# Reading a minibinder interface on a Vibrio glyoxalase

A leucine in a loop of the target, a Vibrio glyoxalase, offers a greasy patch amid charged neighbours. An 86-residue minibinder is modelled against this site.

Target sequence: MTPSTKGVHHIGLTVSRLEESAKFFTGVLGWKEVKRNPDYPAIFVSDGTVMLTLWSTKTDSPTEFDRKANVGLHHLALLIETEELLVSLHERLKEEGVLIEFEPELVREGPAKHLMCYDPSGIRIEFFWAGV

Starting binder: QELSEEDEREIYEAMAAIIKAAGSNKSARKAARREFRKILSEYSARNLQRLLEYFAEKTGFTVENLEKHSKSQLIDFLVILVSRAQ

In silico complex, binder last:
Amino acid sequence: MTPSTKGVHHIGLTVSRLEESAKFFTGVLGWKEVKRNPDYPAIFVSDGTVMLTLWSTKTDSPTEFDRKANVGLHHLALLIETEELLVSLHERLKEEGVLIEFEPELVREGPAKHLMCYDPSGIRIEFFWAGV
Amino acid sequence: QELSEEDEREIYEAMAAIIKAAGSNKSARKAARREFRKILSEYSARNLQRLLEYFAEKTGFTVENLEKHSKSQLIDFLVILVSRAQ
């Protein structure tokens, strides 16, 4: 049976630090802001392949991201084209004060490598180089 | 007043014990995080940076250039880190 879908068009994320989360994608990852809704508010960002739609929390006391207790997102994994790009991104994440859970390491026996960090809103983000 | 390394250790151990006691219970973990924020709100941004550096080293996380962050962001990172370590 042929899949009815062709991948991810976009992912909507509720974020507690909208401007800072958008700047993480645009300023640290080199993505572009493609749309902004000042009323929600919301900011849409894209790397040219996938779009994230970032939507501000609507309460002063939001439920925090907790992959162990909340049904929803466990993490978001973004594909990195080369090992060299993963290494340079790691250095940039450190320079920008990003909270890094683990540094680039092999996925199981390799050759794939990944790292794990958190955006300003506490969303868990993985950067994954597939080893090819 | 600047925290000593012994102060940092004692704070880390106390918070780690609280989240460990909460285990996988969703309500207890939420209560622990609320208590953490209450405790952490008493410290200056400078002391929160020192705590975050100490906690990161003890748990294998990496942090650098923390002066870029507001007090509230530093508290968020500390809560994530100590909750994740358990």

That leucine is the target's Leu99, touched at the start by binder Phe61, Val63, Phe77 and Ile80. Every structure and change in binding here is computed, not measured. Each design is compared with the reference, the best binder so far, and all mutations are in the binder.

## Design 1

Problem: Does Phe61→Glu leave the target more firmly bound in the prediction?

Solution: No, far less firmly, and no reliable bound structure emerges. The original ring, in a binder loop, lies against target Leu99, Ile100 and Glu101. Glutamate probably fails to cover this patch while bringing negative charge near Glu101. The starting binder remains the reference.

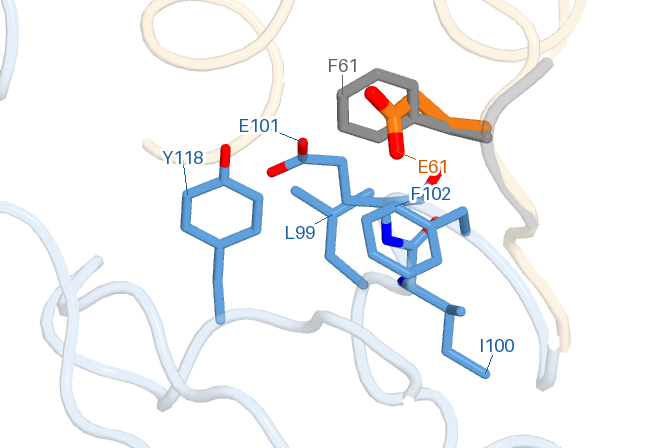
Phe61→Glu near target Leu99, Ile100 and Glu101, with the old side chain gray, the new one orange and target residues blue. The close-ups each come from a single predicted structure, whose polar contacts are dashed; some don't hold up in repeat predictions, and the text doesn't count them.

## Design 2

Problem: Is predicted binding impaired by Arg37→Gln, Asn65→Glu and His69→Ile together?

Solution: Yes, severely, and the binder's placement becomes uncertain. In the reference, Arg37 in helix 2 forms a salt bridge with target Glu64. Loop residue Asn65 hydrogen-bonds to the backbone of target Lys94 and Glu95, and His69 to that of Gly97. The replacements lack the charge or hydrogen-bond donors for those roles, though none can be blamed individually. All are discarded.

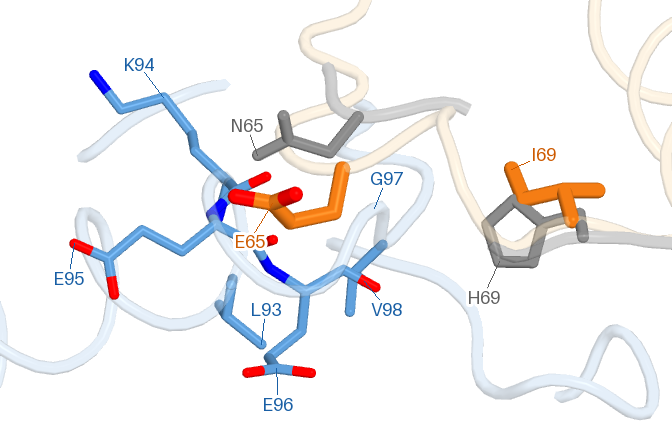
Asn65→Glu and His69→Ile, overlaid on the earlier pose, near target Lys94, Glu95 and Gly97.

## Design 3

Problem: Identify the impact of Glu64→Ala on predicted binding strength.

Solution: It is essentially unaffected. Either side chain at this loop position rests against target Lys94, and the glutamate has no salt bridge to give up, so its charge seems dispensable. Binder Val63 loses touch with target Leu99 at no evident cost. The reference stays.

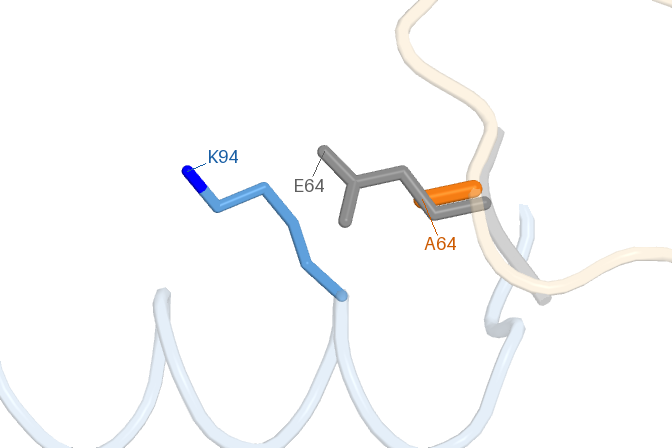
Glu64→Ala beside target Lys94.

## Design 4

Problem: Is the target predicted to be held more firmly after Arg84→Met?

Solution: Yes, more firmly. Arg84, in helix 4, forms a salt bridge with target Glu101 but also sits near the positive target residues Arg67 and Arg124. Neutral methionine packs against target Asp66 and Arg67. Relief from repulsion plausibly outweighs the lost bridge. This design becomes the reference.

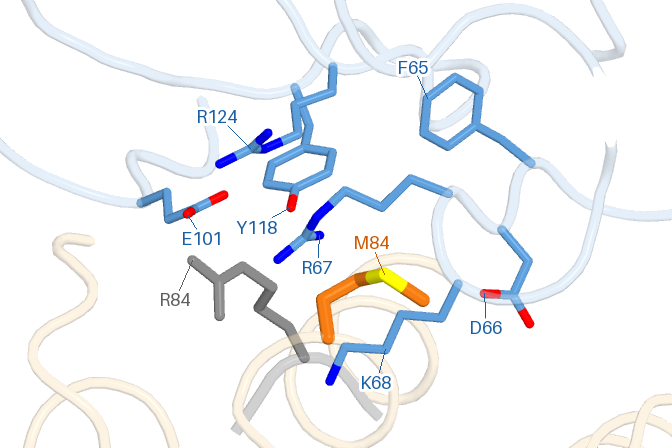
Arg84→Met among target Asp66, Arg67, Glu101 and Arg124.

## Design 5

Problem: Do Glu64→Tyr, Lys68→Gln and Asp76→Ala impair predicted binding?

Solution: Yes, they do. In the loop, Tyr64 keeps the contact with target Lys94, while Gln68 stays against target Glu96 and adds a hydrogen bond to the Glu95 backbone. In helix 4, however, Ala76 cannot replace the aspartate's salt bridge to target Arg17. That loss is a likely cause, though binder Thr62 and Ser72 also shed hydrogen bonds. The reference is unchanged.

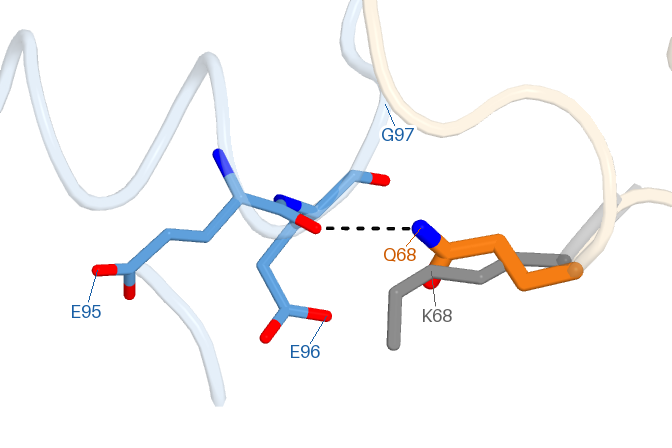
Lys68→Gln near target Glu95, Glu96 and Gly97.

## Design 6

Problem: How do Asn65→Val and Gln73→Tyr affect predicted binding strength?

Solution: It decreases. Valine has no side-chain donor for the backbone of target Lys94 and Glu95, and loses steady contact altogether. Tyr73, in helix 4, still lies against target Arg17 and Pro120 but lacks the glutamine's hydrogen bond to the Pro120 backbone. Either loss could contribute, and neither mutation is kept.

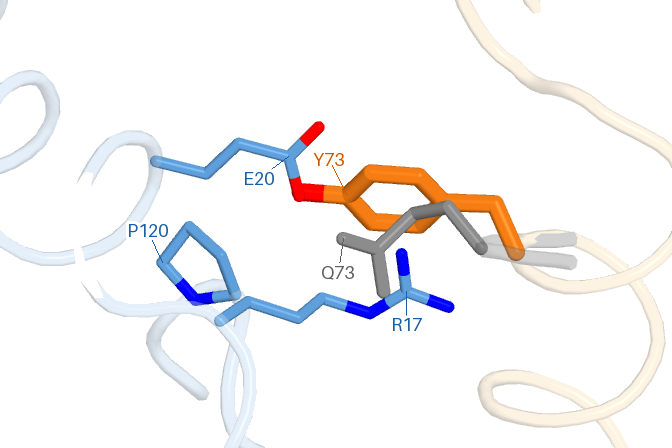
Gln73→Tyr beside target Arg17 and Pro120.

## Design 7

Problem: Do Gln73→Met and Met84→Asn give a firmer predicted hold on the target?

Solution: Yes, a firmer one. Met73 packs against target Arg17 and Pro120 without the backbone hydrogen bond, suggesting that bond is expendable. Asn84 trades the methionine's packing on target Asp66 and Arg67 for hydrogen bonds to Arg67 and Tyr118, and rests against the tyrosine. A neutral amide seems suited to this polar spot, but the credit belongs to the pair. Both enter the reference.

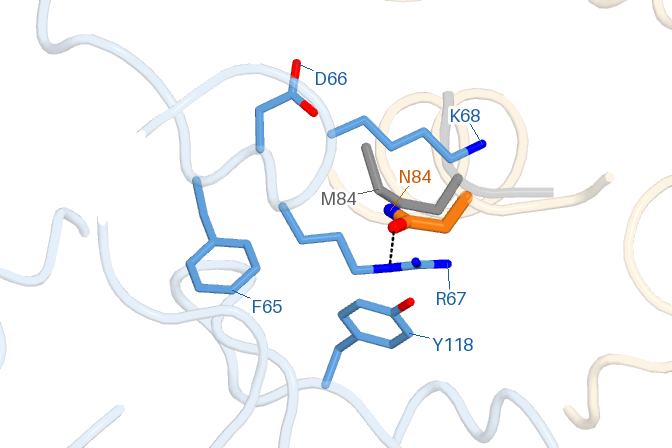
Met84→Asn near target Asp66, Arg67 and Tyr118.

## Design 8

Problem: Is modelled binding impaired by Lys68→Tyr and Asn84→Ile?

Solution: Yes, greatly. Lys68 forms a salt bridge with target Glu96, whereas tyrosine finds no lasting partner. Ile84 still touches target Tyr118 but cannot hydrogen-bond to it or to Arg67. Losing polar interactions at two separate places may explain the size of the drop. The reference stands.

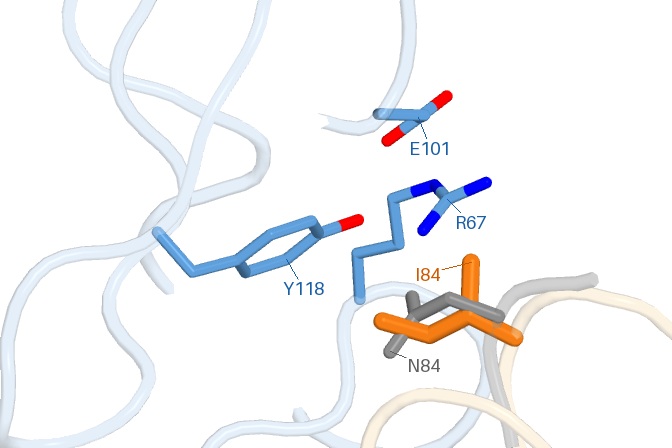
Asn84→Ile near target Arg67, Glu101 and Tyr118.

## Design 9

Problem: Identify the combined impact of Glu42→Gly, Glu64→Ala and His69→Asn on predicted binding strength.

Solution: It increases. Position 42, in helix 2, has no steady target contact before or after. Ala64 still meets target Lys94, and made little difference alone in Design 3. Asn69 preserves the histidine's hydrogen bond to the target Gly97 backbone with a smaller side chain. The contacts do not explain the gain. All three mutations pass into the reference.

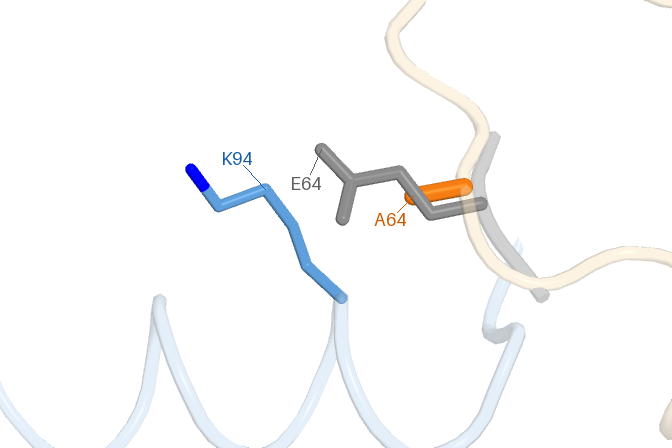
Glu64→Ala next to target Lys94.

## Design 10

Problem: Is the target bound more firmly in the model with Phe61→Met, Ser72→Ala and Ile80→Met?

Solution: No, much less firmly. Met61 reaches target Leu99 and Glu101 but misses Ile100. In helix 4, Ala72 gives up the serine's hydrogen bonds to target Arg17 and only grazes it. Met80 keeps target Tyr118 but exchanges Leu99 for Gly122. Both the hydrophobic patch and the arginine appear less well served, and the reference is retained.

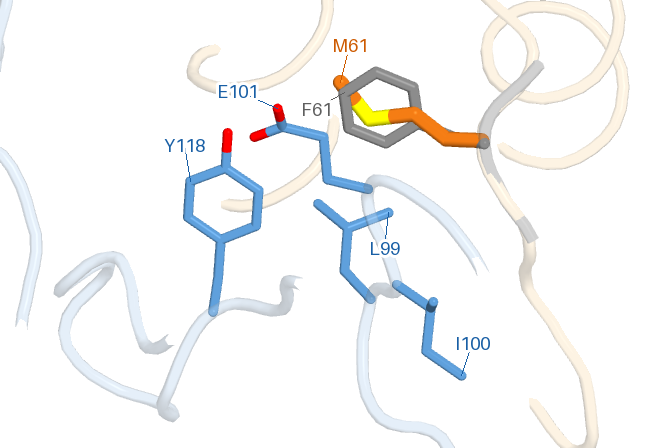
Phe61→Met near target Leu99, Ile100, Glu101 and Tyr118.

## Design 11

Problem: Does Phe61→Met alone impair predicted binding?

Solution: Yes, it does. Contact with target Ile100 again disappears, and binder Asn84 stops packing against target Tyr118. Hydrophobicity alone seems insufficient, since a flexible chain covers less than the broad ring. The milder drop than in Design 10 suggests that Ser72→Ala, Ile80→Met or both add harm there. Phe61 stays.

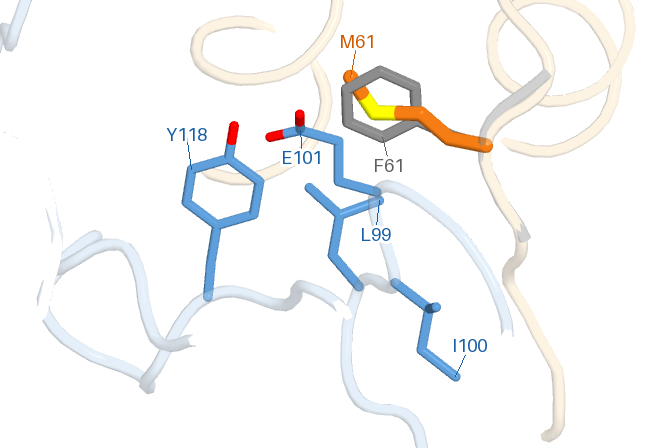
Phe61→Met on its own, beside target Leu99, Ile100 and Glu101.

## Design 12

Problem: What does Phe77→His do to predicted binding strength?

Solution: It leaves it about the same. Both rings pack against target Leu99 from helix 4, so this position apparently tolerates a smaller, more polar ring. With no clear gain, the reference keeps phenylalanine.

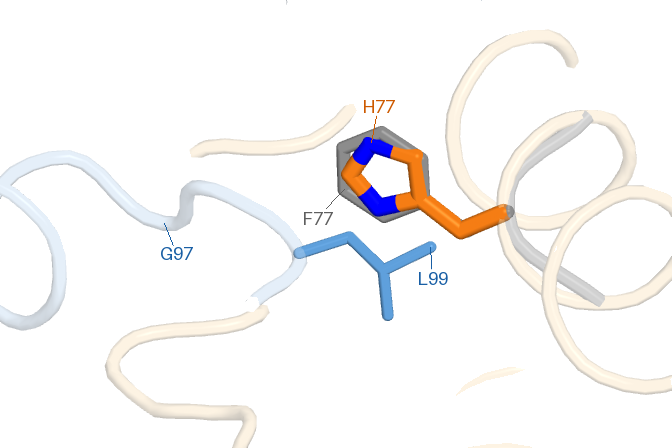
Phe77→His near target Gly97 and Leu99.

## Design 13

Problem: Do Leu52→Phe, Met73→Val and Asp76→Thr tighten the predicted grip on the target?

Solution: No, they loosen it greatly. Phe52, in helix 3, reaches target Leu99, where the leucine makes no steady contact. But the shorter Val73 keeps only target Pro120 and loses Arg17, and Thr76 reduces the salt bridge with Arg17 to a hydrogen bond. Binder Arg33 also loses its bridge to target Asp66. The added packing evidently does not compensate, and the design is set aside.

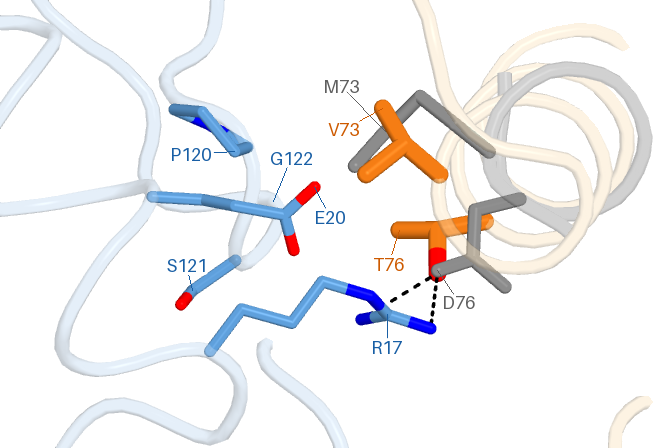
Met73→Val and Asp76→Thr near target Arg17 and Pro120.

## Design 14

Problem: Does predicted binding suffer with Asn65→Asp and Phe77→Tyr?

Solution: Yes, heavily. Aspartate cannot donate the asparagine's hydrogen bond to the target Lys94 backbone, and only brushes that region, where target Glu95 may repel it. Tyr77 keeps target Leu99 and adds packing on Val98 and a hydrogen bond to the Gly97 backbone. Position 65 is thus the likelier culprit, although neither mutation is tested alone. Both are dropped.

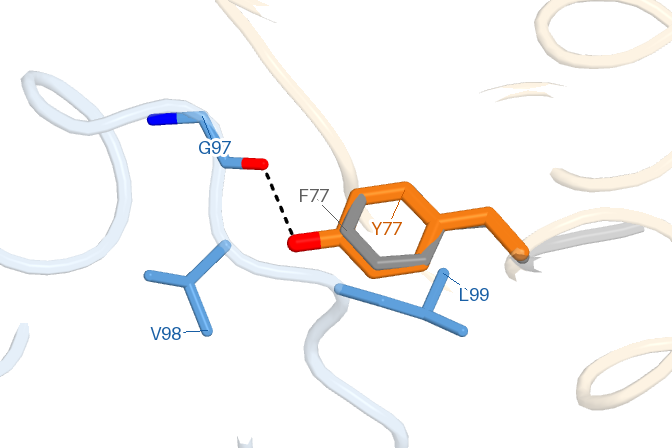
Phe77→Tyr beside target Gly97, Val98 and Leu99.

## Design 15

Problem: Identify the impact of Met73→Val and Asp76→Thr on computed binding strength.

Solution: It decreases. Val73 again loses target Arg17, and Thr76, lacking the salt bridge, merely skims target Pro120, Ser121 and Gly122. Binder Ser72 loses its backbone hydrogen bond to Arg17 too, so a weaker hold on that arginine is the probable cause. Design 13 falls further, implying that Leu52→Phe is harmful alongside this pair. The reference remains.

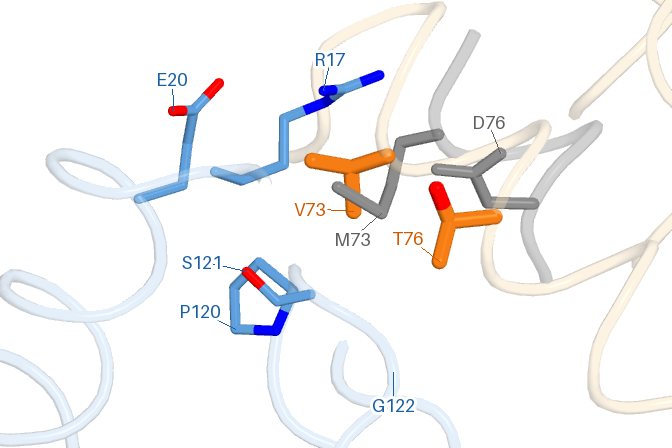
Met73→Val and Asp76→Thr near target Arg17, Pro120, Ser121 and Gly122.

## Design 16

Problem: Is the target expected to be bound more firmly with Arg33→Leu?

Solution: No, less firmly. From helix 2, Arg33 forms salt bridges with target Glu64 and Asp66. Leucine is shorter and uncharged, and hardly reaches Glu64. As a lone mutation, it gives good grounds to infer that this acidic loop favors a long, positive partner. Arg33 is kept.

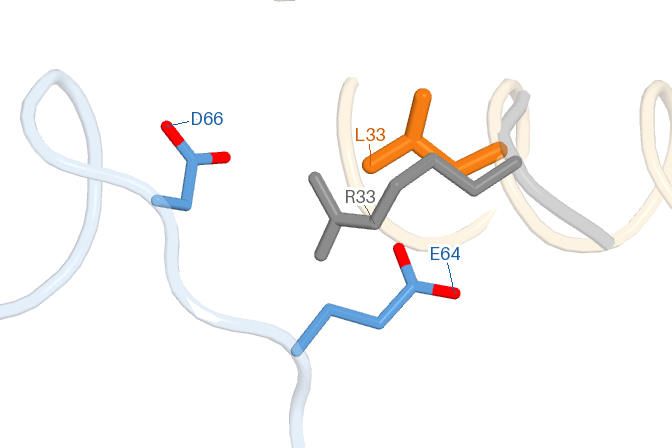
Arg33→Leu facing target Glu64 and Asp66.

## Design 17

Problem: Is predicted binding impaired by Ile18→Thr, Leu52→Phe and Asp76→Thr?

Solution: Yes, sharply. Position 18, in helix 1, has no steady target contact either way, though threonine might disturb the binder's own packing. Phe52 again touches target Leu99, and Thr76 offers target Arg17 a hydrogen bond in place of a salt bridge. Binder Thr62 loses its packing on target Lys94 and Ile100, perhaps because the new ring shifts the loop. None of these mutations is carried forward.

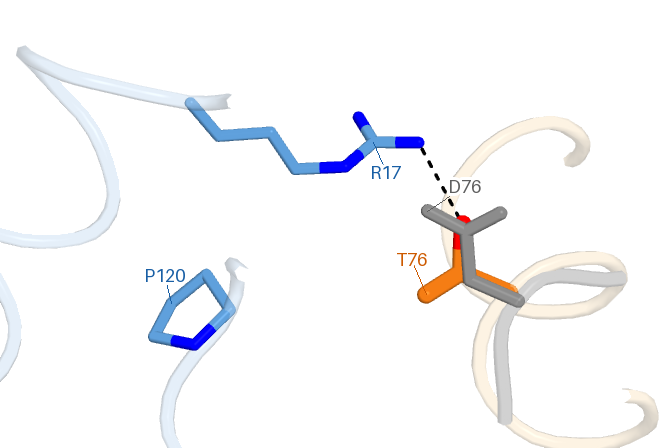
Asp76→Thr beside target Arg17 and Pro120.

## Design 18

Problem: How does Arg29→Asp change predicted binding strength?

Solution: It decreases. Arg29, in helix 2, packs against target Asp66 and Lys68 and forms a salt bridge with Asp66, despite the lysine's like charge. Aspartate loses these contacts and puts negative charge beside Asp66. Unlike at position 84, the arginine's bridge here seems worth the nearby repulsion. The reference holds.

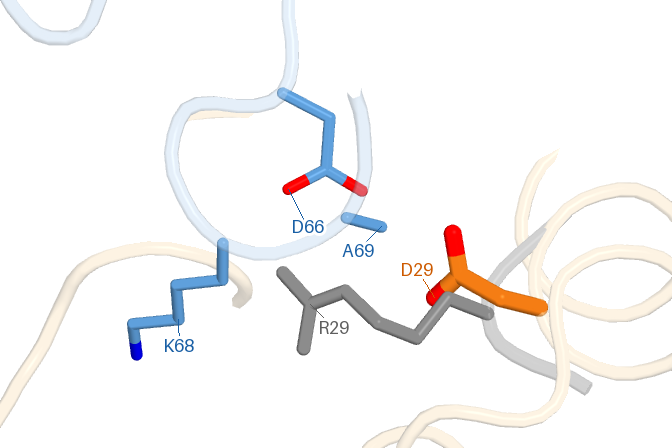
Arg29→Asp near target Asp66, Lys68 and Ala69.

## What this target wants from a binder

The best binder is Design 9, predicted to bind far better than the start, with a confidently modelled interface. It carries Glu42→Gly, Glu64→Ala, His69→Asn, Gln73→Met and Arg84→Asn.

Final binder: QELSEEDEREIYEAMAAIIKAAGSNKSARKAARREFRKILSGYSARNLQRLLEYFAEKTGFTVANLEKNSKSMLIDFLVILVSNAQ

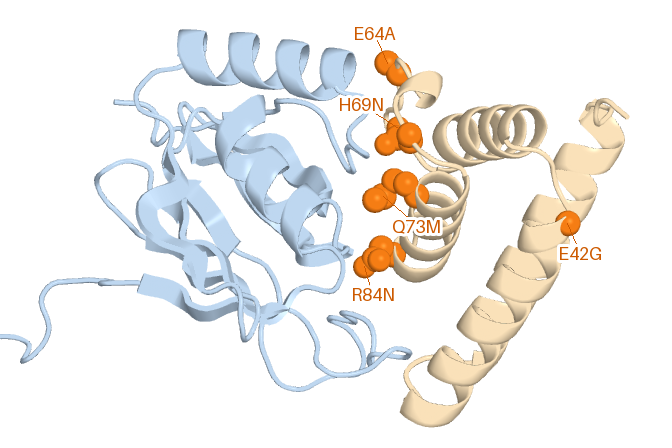
The final complex, with the target pale blue, the binder pale orange and side chains that differ from the start as orange spheres.

The predictions favor hydrophobic cover for target Leu99 and Ile100. Binder position 61 does best with phenylalanine, supported at Leu99 by Ile80 and by phenylalanine or histidine at 77. Next to that patch, binder Thr62 pairs backbone to backbone with Ile100 throughout the starting and final models.

Around this centre, they favor matched charges: binder Arg29 and Arg33 facing target Asp66 and Glu64, and binder Asp76 facing target Arg17, flanked by Ser72 and Met73. The best design also keeps Arg37 and Lys68, opposite target Glu64 and Glu96. Hydrogen-bond donors at binder positions 65 and 69 suit the target backbone at Lys94 and Gly97, while binder position 64 needs no more than alanine. Position 84 prefers a neutral residue, with asparagine able to hydrogen-bond to target Arg67.

The predictions argue against arginine at binder position 84, acids at 29 or 61, methionine at 61 and leucine at 33. On evidence from combined mutations only, they also discourage replacing Asn65, removing the charge of Asp76 and placing phenylalanine at 52.